Side-chain replacements in a nanobody modelled against 4-oxalocrotonate tautomerase

The target is 4-oxalocrotonate tautomerase from Chelatococcus: MPIIEVKYAAAQGRRVARSDIAKAASALAADVLGKSPAVTAVVVEEVAAQNWFCGGRALAESGLASFWLSIRITEGTNTRAEMGDFVAATFSAMGSLLGPVHEESYVHVMEARGFAYGYGGRTQDERETGRRAGATA

The starting binder is a nanobody (VHH): QGQLVESGGGLVQPGGSLRLSCADAGSDFRLKLLAWYRQAPGKERELVARILFPSFTKYADFVKGRFTISRDNAKSTLYLQMNSLKPEDTAMYYCARLKGWHSDEADYWGQGTRVTVSA

In silico complex, binder last:
């Protein structure tokens, strides 16, 4: 159930397949946060290096890569340690894919309230209530 | 699933060094969560170090900075640099693919390479 958005600019001269970024994002969510790949969505958007500024300097000038990865997860389904590990692992992964990354590359783990977040037309609270009703007497 | 092959083990004196290698013939090496385990005679296998990406690693407490896990994605090879070796480091060393970062459970293992540290 997470949805992941990745905006990126690759390092000067680096070619990166968007599908590789999507595979890495899904693998990070699965391996670090325990999310199921079958219900993980990833949206990837390349941004031109001249339109991306870190510390007031365009990436086209520095030649560095950058990224902004946002993931939405249901509140209470991951620990602070897991989220911290996800931040670190994502930064390392993007450096491997995009080339040398600027330090101002961001990972945002957003906890969504289960009554206001869902997929397939159902909230996560609806899915959790159904699971509890089936498991609890 | 024996797609992982370890090498580089041997006999070394206390205080010596060895570098273990693990070649992976499978696909998607750069996305694999990999680890080194060891098993001394009569003991259970124990995690030595794990790596997901080049800068994302974790070590068992007994390593105390003596070992370094690394990977070369271009060569599909996992490494363990072992320095300041002690007799208690004597074991079979295995590379493995892990199920998750917060789990010690492996999906599959290599055949192992023997390290003996003795005077």
């Amino acid at each position: 159930m997470p949805i992941i958005e990745v905006k990126y600019a690759a390092a000067q001269g680096r070619r990166v397949a968007r599908s590789d970024i999507a595979k890495a994002a899904s693998a990070l969510a699965a391996d670090v946060l325990g999310k199921s790949p079958a219900v993980t969505a990833v949206v990837v958007e390349e941004v031109a290096a001249q339109n991306w500024f870190c510390g007031g300097r365009a990436l086209a000038e520095s030649g560095l890569a950058s990224f902004w990865l946002s993931i939405r997860i249901t509140e209470g389904t991951n620990t602070r340690a897991e989220m911290g590990d996800f931040v670190a692992a994502t930064f390392s992964a993007m450096g491997s894919l995009l080339g040398p990354v600027h330090e101002e590359s961001y990972v945002h783990v957003m906890e969504a309230r289960g009554f206001a977040y869902g997929y397939g037309g159902r909230t996560q609270d609806e899915r959790e209530t159904g699971r509890r009703a089936g498991a609890t007497a | 699933q024996g797609q992982l092959v370890e090498s580089g083990g041997g006999l070394v004196q206390p205080g010596g060094s060895l570098r273990l290698s693990c070649a992976d013939a499978g696909s998607d090496f750069r996305l694999k969560l990999l680890a080194w385990y060891r098993q001394a005679p009569g003991k259970e296998r124990e995690l030595v170090a794990r790596i997901l990406f080049p800068s994302f690693t974790k070590y068992a407490d007994f390593v105390k900075g003596r070992f370094t896990i690394s990977r070369d994605n271009a060569k599909s090879t996992l490494y363990l640099q072992m320095n300041s070796l002690k007799p208690e480091d004597t074991a079979m060393y295995y590379c493995a693919r892990l199920k998750g970062w917060h789990s010690d459970e492996a999906d599959y293992w290599g055949q192992g390479t023997r390290v003996t540290v003795s005077a």

The site is a helical surface where alanine and leucine lie among charged and polar residues. In the binder's CDR1 loop, R30 forms a salt bridge with target D20, and L31 rests against target K23 and A24. In CDR2, F53 and F56 cover an alanine-rich patch, while S55 makes a backbone hydrogen bond to target S92. In CDR3, W101 and H102 hydrogen-bond to target D31 and D85, respectively.

Numbering is sequential along each chain and follows no antibody scheme. All structures and changes in binding are computational predictions, untested by experiment. Each step is compared with the working design, the best one up to that point.

1. F53G in CDR2 is predicted to diminish binding. The phenylalanine lies against target L28, S92 and A93, and glycine has no side chain to cover them. Lost nonpolar contact is a plausible cause, although the variant cannot be placed reliably on the target.

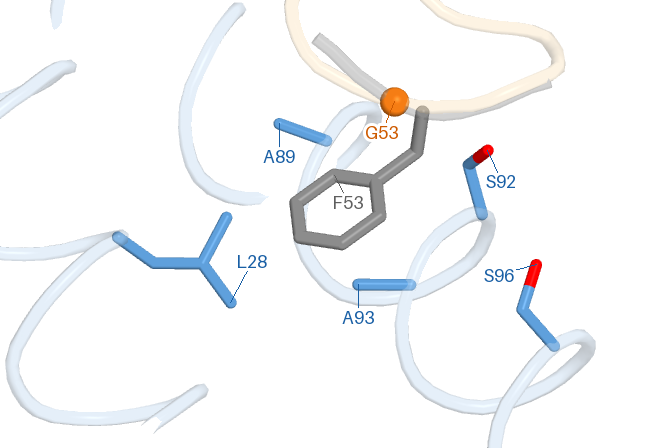
F53G near target L28, S92 and A93, with the old side chain in gray, the new residue in orange and target residues in blue. Only one of the repeated predictions is pictured each time, with dashes for its possible hydrogen bonds; some don't hold up in repeat predictions, and the text doesn't count them.

2. P54D in CDR2 gives a far better predicted binder and becomes the working design. Proline only grazes target S92 and S96, whereas aspartate sits against S96 and hydrogen-bonds to it. Elsewhere, binder F53 shifts from target S92 to A24, binder S55 trades its backbone bond to S92 for another hydrogen bond to that serine, and binder R97 gains a salt bridge with target D31. The benefit may reflect both the new bond and a resettling of the interface.

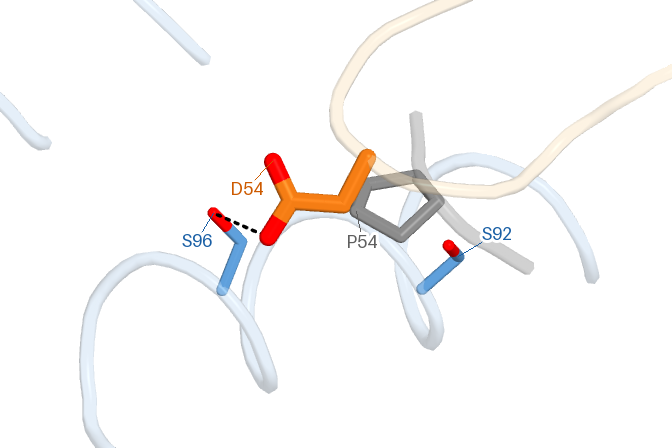
P54D beside target S92 and S96.

3. D54T ranks far lower. Threonine still hydrogen-bonds to target S96 but loses the close fit against it, suggesting that the bond alone is insufficient and that shape or charge also matters.

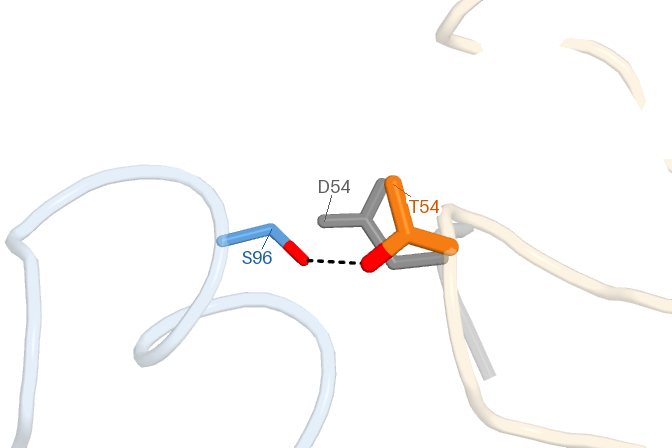
D54T beside target S96.

4. L33R in CDR1 is computed to be strongly unfavorable. Leucine rests against target D31, and the longer, charged arginine may fit poorly there. With no dependable model of this complex, the cause remains uncertain.

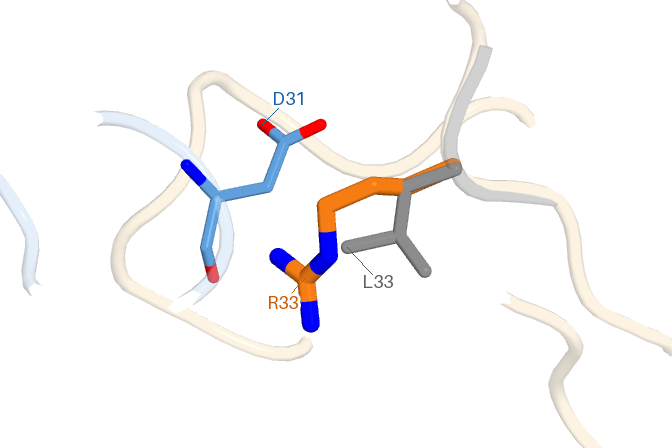
L33R near target D31, with the variant laid onto the earlier design's pose.

5. For W101Y in CDR3, the predicted effect is strongly negative. Tyrosine keeps the backbone-to-backbone hydrogen bond with target D31 and the contact with V32, but no longer reaches D85. Binder F56 also loses D85, and binder R97 its salt bridge. The larger tryptophan ring may span this surface better.

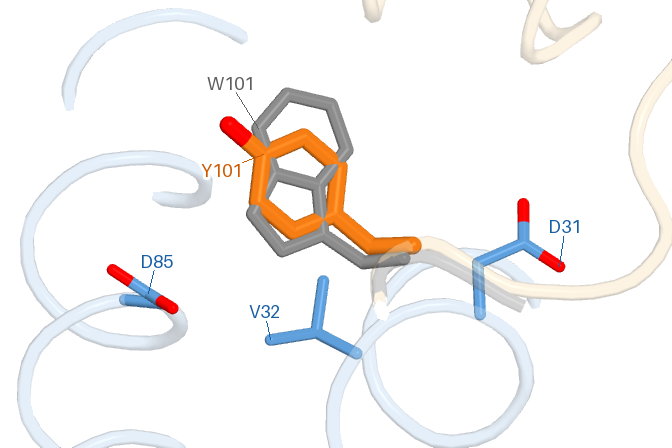
W101Y with target D31, V32 and D85.

6. W101N is predicted to diminish binding greatly. Small, polar asparagine probably cannot replace the broad ring lying across target V32 and D85, though the variant's placement is too uncertain to assign contacts.

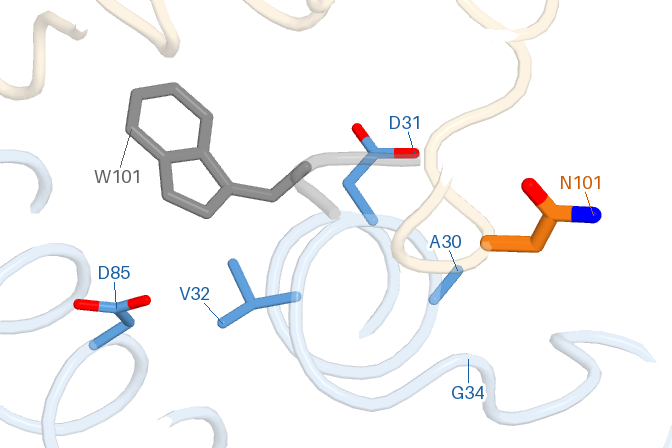
W101N superimposed on the earlier design's pose, near target D31, V32 and D85.

7. F53Y yields a poorer predicted binder. The ring still meets target A24 and A93 but loses L28, perhaps because the added hydroxyl is awkward to accommodate on a nonpolar patch.

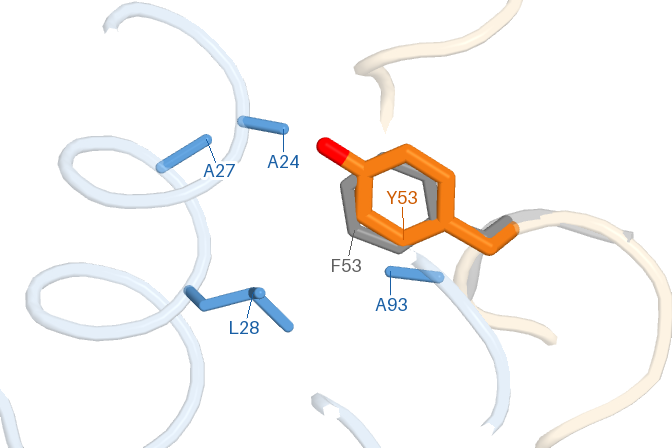
F53Y among target A24, A27, L28 and A93.

8. D54E leaves predicted binding about the same, and D54 stays. Glutamate preserves both the hydrogen bond to target S96 and the close fit against it, consistent with either acidic side chain suiting this position.

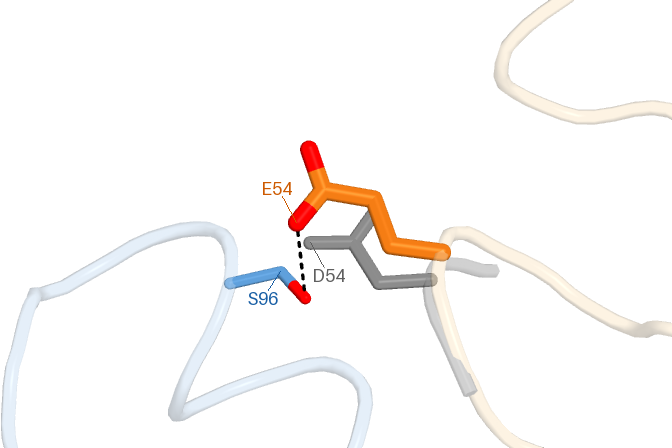
D54E next to target S96.

9. R30W in CDR1 is predicted to boost binding and is carried forward. Although arginine pairs with target D20 in the starting model, in the working design it only brushes target S96 and L97. Tryptophan spreads across target D20, K23, A24 and L97, probably burying the nonpolar residues along with the carbon portions of the charged ones.

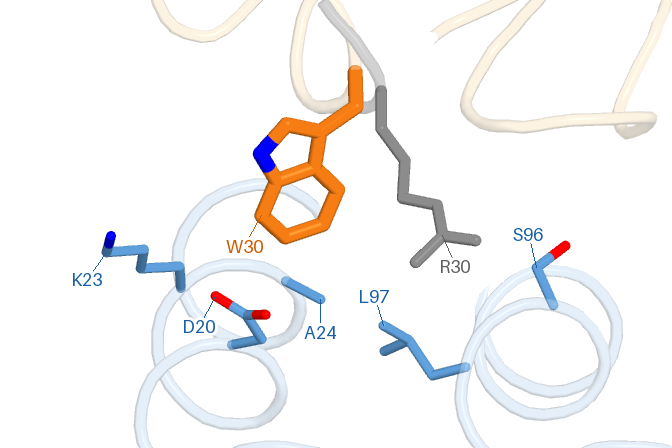
R30W with target D20, K23, A24, S96 and L97.

10. F56I in CDR2 ranks far below the working design. Phenylalanine covers target A88, A89 and S92, while isoleucine misses A88. Binder D54 loses its close fit to target S96, W101 its contact with target V32, and R97 its salt bridge. New contacts from binder D28, L31 and L52 do not compensate, suggesting that a branched side chain seats the interface less well than a flat ring.

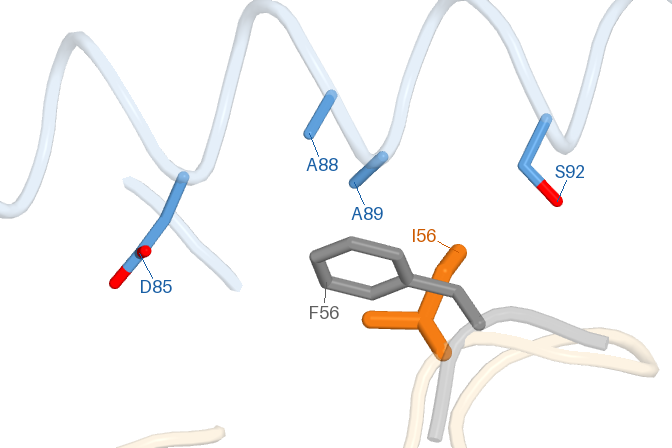
F56I against target D85, A88, A89 and S92.

11. S55D in CDR2 is computed to be roughly neutral, so serine is retained. Both residues hydrogen-bond to target S92, and the added charge appears to be tolerated without benefit.

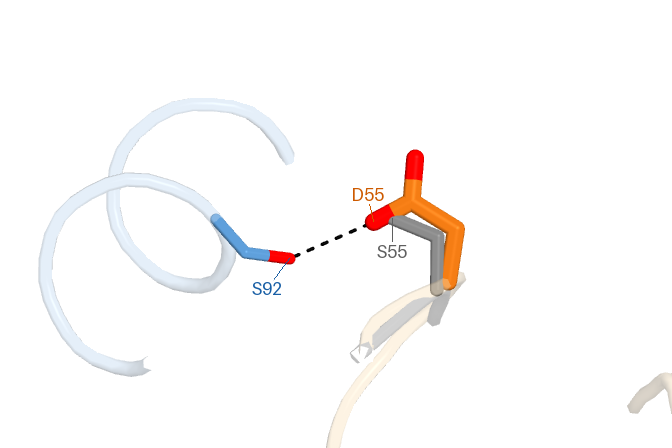
S55D beside target S92.

12. With F53R, the predicted effect is large and negative. Arginine gives up target A24, L28 and A93 for a salt bridge with D31. That aspartate gains contact with binder L52 but loses its pairing with binder R97. One salt bridge thus replaces another while the nonpolar patch loses its ring, a likely source of the penalty.

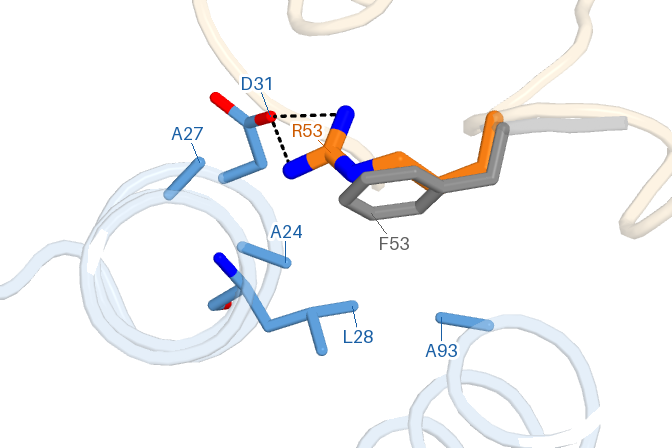
F53R among target A24, L28, D31 and A93.

13. L33R, now in the design carrying W30, makes a far poorer predicted binder. Arginine keeps leucine's contact with target D31 and adds a salt bridge to it. However, binder R97 loses its own bridge, and binder W101 no longer rests on target V32 and D85. The long side chain may disturb the neighboring CDR3.

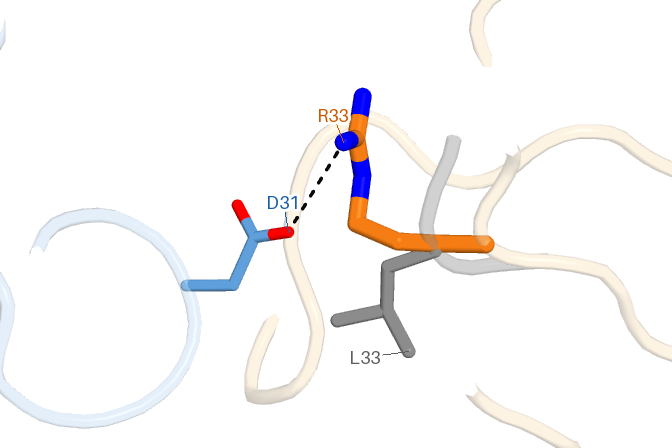
L33R next to target D31.

14. H102Y in CDR3 ranks about level with the working design, which keeps histidine. Tyrosine retains contact with target E82 and the hydrogen bond to D85, though it no longer lies against D85. The binder's R97 salt bridge and W101 contacts with target V32 and D85 also disappear, so those losses alone may not explain the earlier penalties.

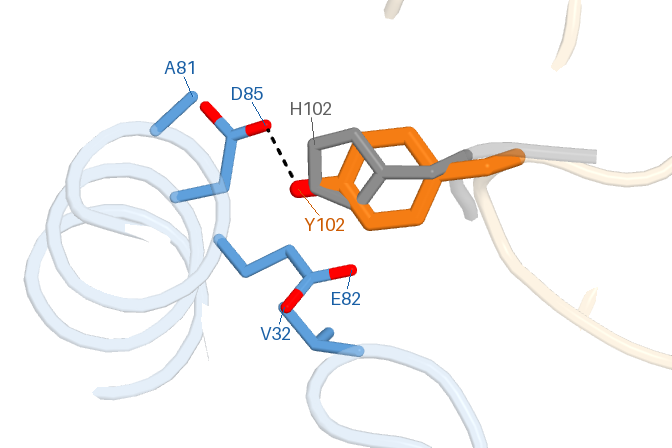
H102Y with target V32, A81, E82 and D85.

15. L31W in CDR1 is computed to be unfavorable. Leucine touches target K23, and tryptophan extends to D20 and A24 as well, but binder W30 loses D20 and K23. The adjacent tryptophans appear to compete for the same surface.

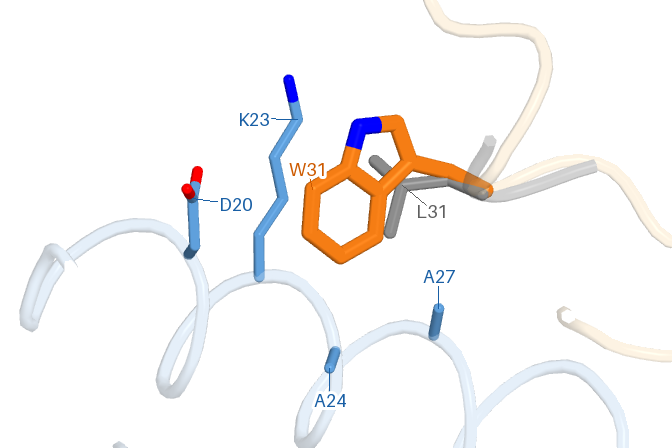
L31W near target D20, K23, A24 and A27.

16. F56M is predicted to diminish binding. Methionine keeps target A89 and reaches D85 but leaves A88 and S92. Binder D28 and L31 gain contacts, while binder D54, W101 and H102 lose some. As with isoleucine, nonpolar character without the ring seems insufficient.

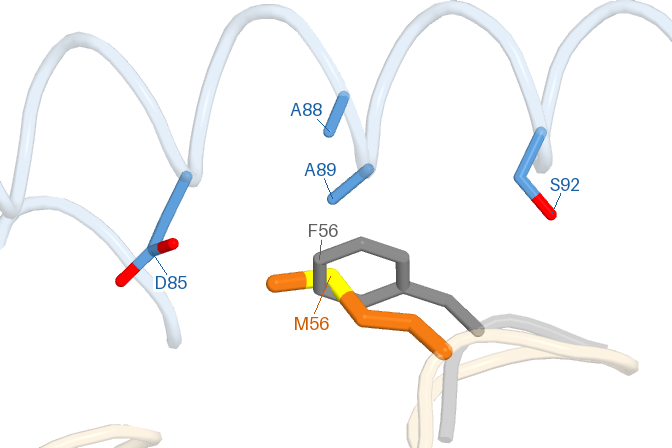
F56M against target D85, A88, A89 and S92.

17. W30F ranks much lower. Phenylalanine retains target L97 but loses D20, K23 and A24. Binder L31 picks up A24, and binder H102 fits less closely to target D85. The smaller ring probably cannot span the patch that tryptophan covers.

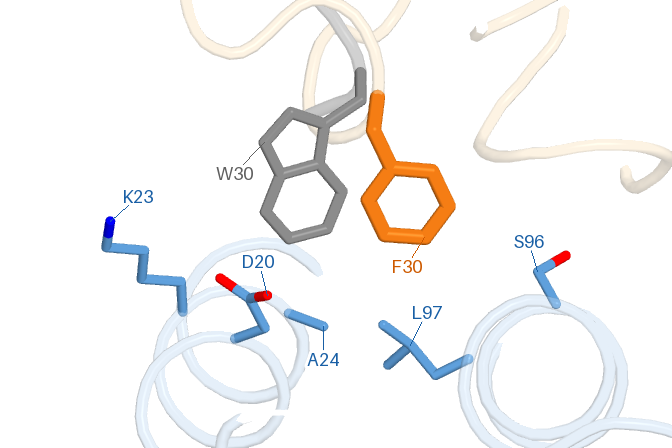
W30F with target D20, K23, A24, S96 and L97.

The best design carries P54D and R30W, has a confidently modelled interface, and is a far better predicted binder than the starting nanobody: QGQLVESGGGLVQPGGSLRLSCADAGSDFWLKLLAWYRQAPGKERELVARILFDSFTKYADFVKGRFTISRDNAKSTLYLQMNSLKPEDTAMYYCARLKGWHSDEADYWGQGTRVTVSA

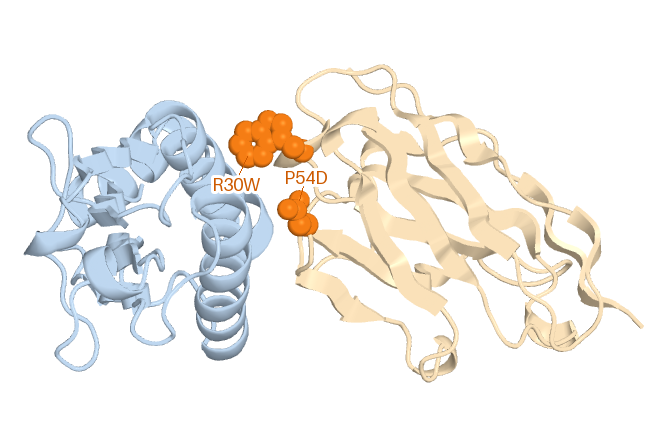
The final complex, with the target in pale blue, the binder in pale orange and the side chains introduced by R30W and P54D as orange spheres.

Against this target, the predictions favor aromatic side chains matched to particular patches of helix. These are tryptophan at binder position 30 across target D20, K23, A24 and L97, phenylalanine at 53 on target A24, L28 and A93, phenylalanine at 56 on target A88, A89 and S92, and tryptophan at 101 over target V32 and D85. They also favor aspartate or glutamate at binder position 54, hydrogen-bonded to target S96. There is latitude where a hydrogen bond survives at binder positions 55 (serine or aspartate) and 102 (histidine or tyrosine).

Leucine is preferred at binder positions 31 and 33, where the larger residues tried gain contacts at their neighbors' expense. The predictions disfavor shrinking or removing the key rings, adding a hydroxyl at 53, using proline or threonine at 54, and placing arginine at 33 or 53, even when it forms a salt bridge with target D31.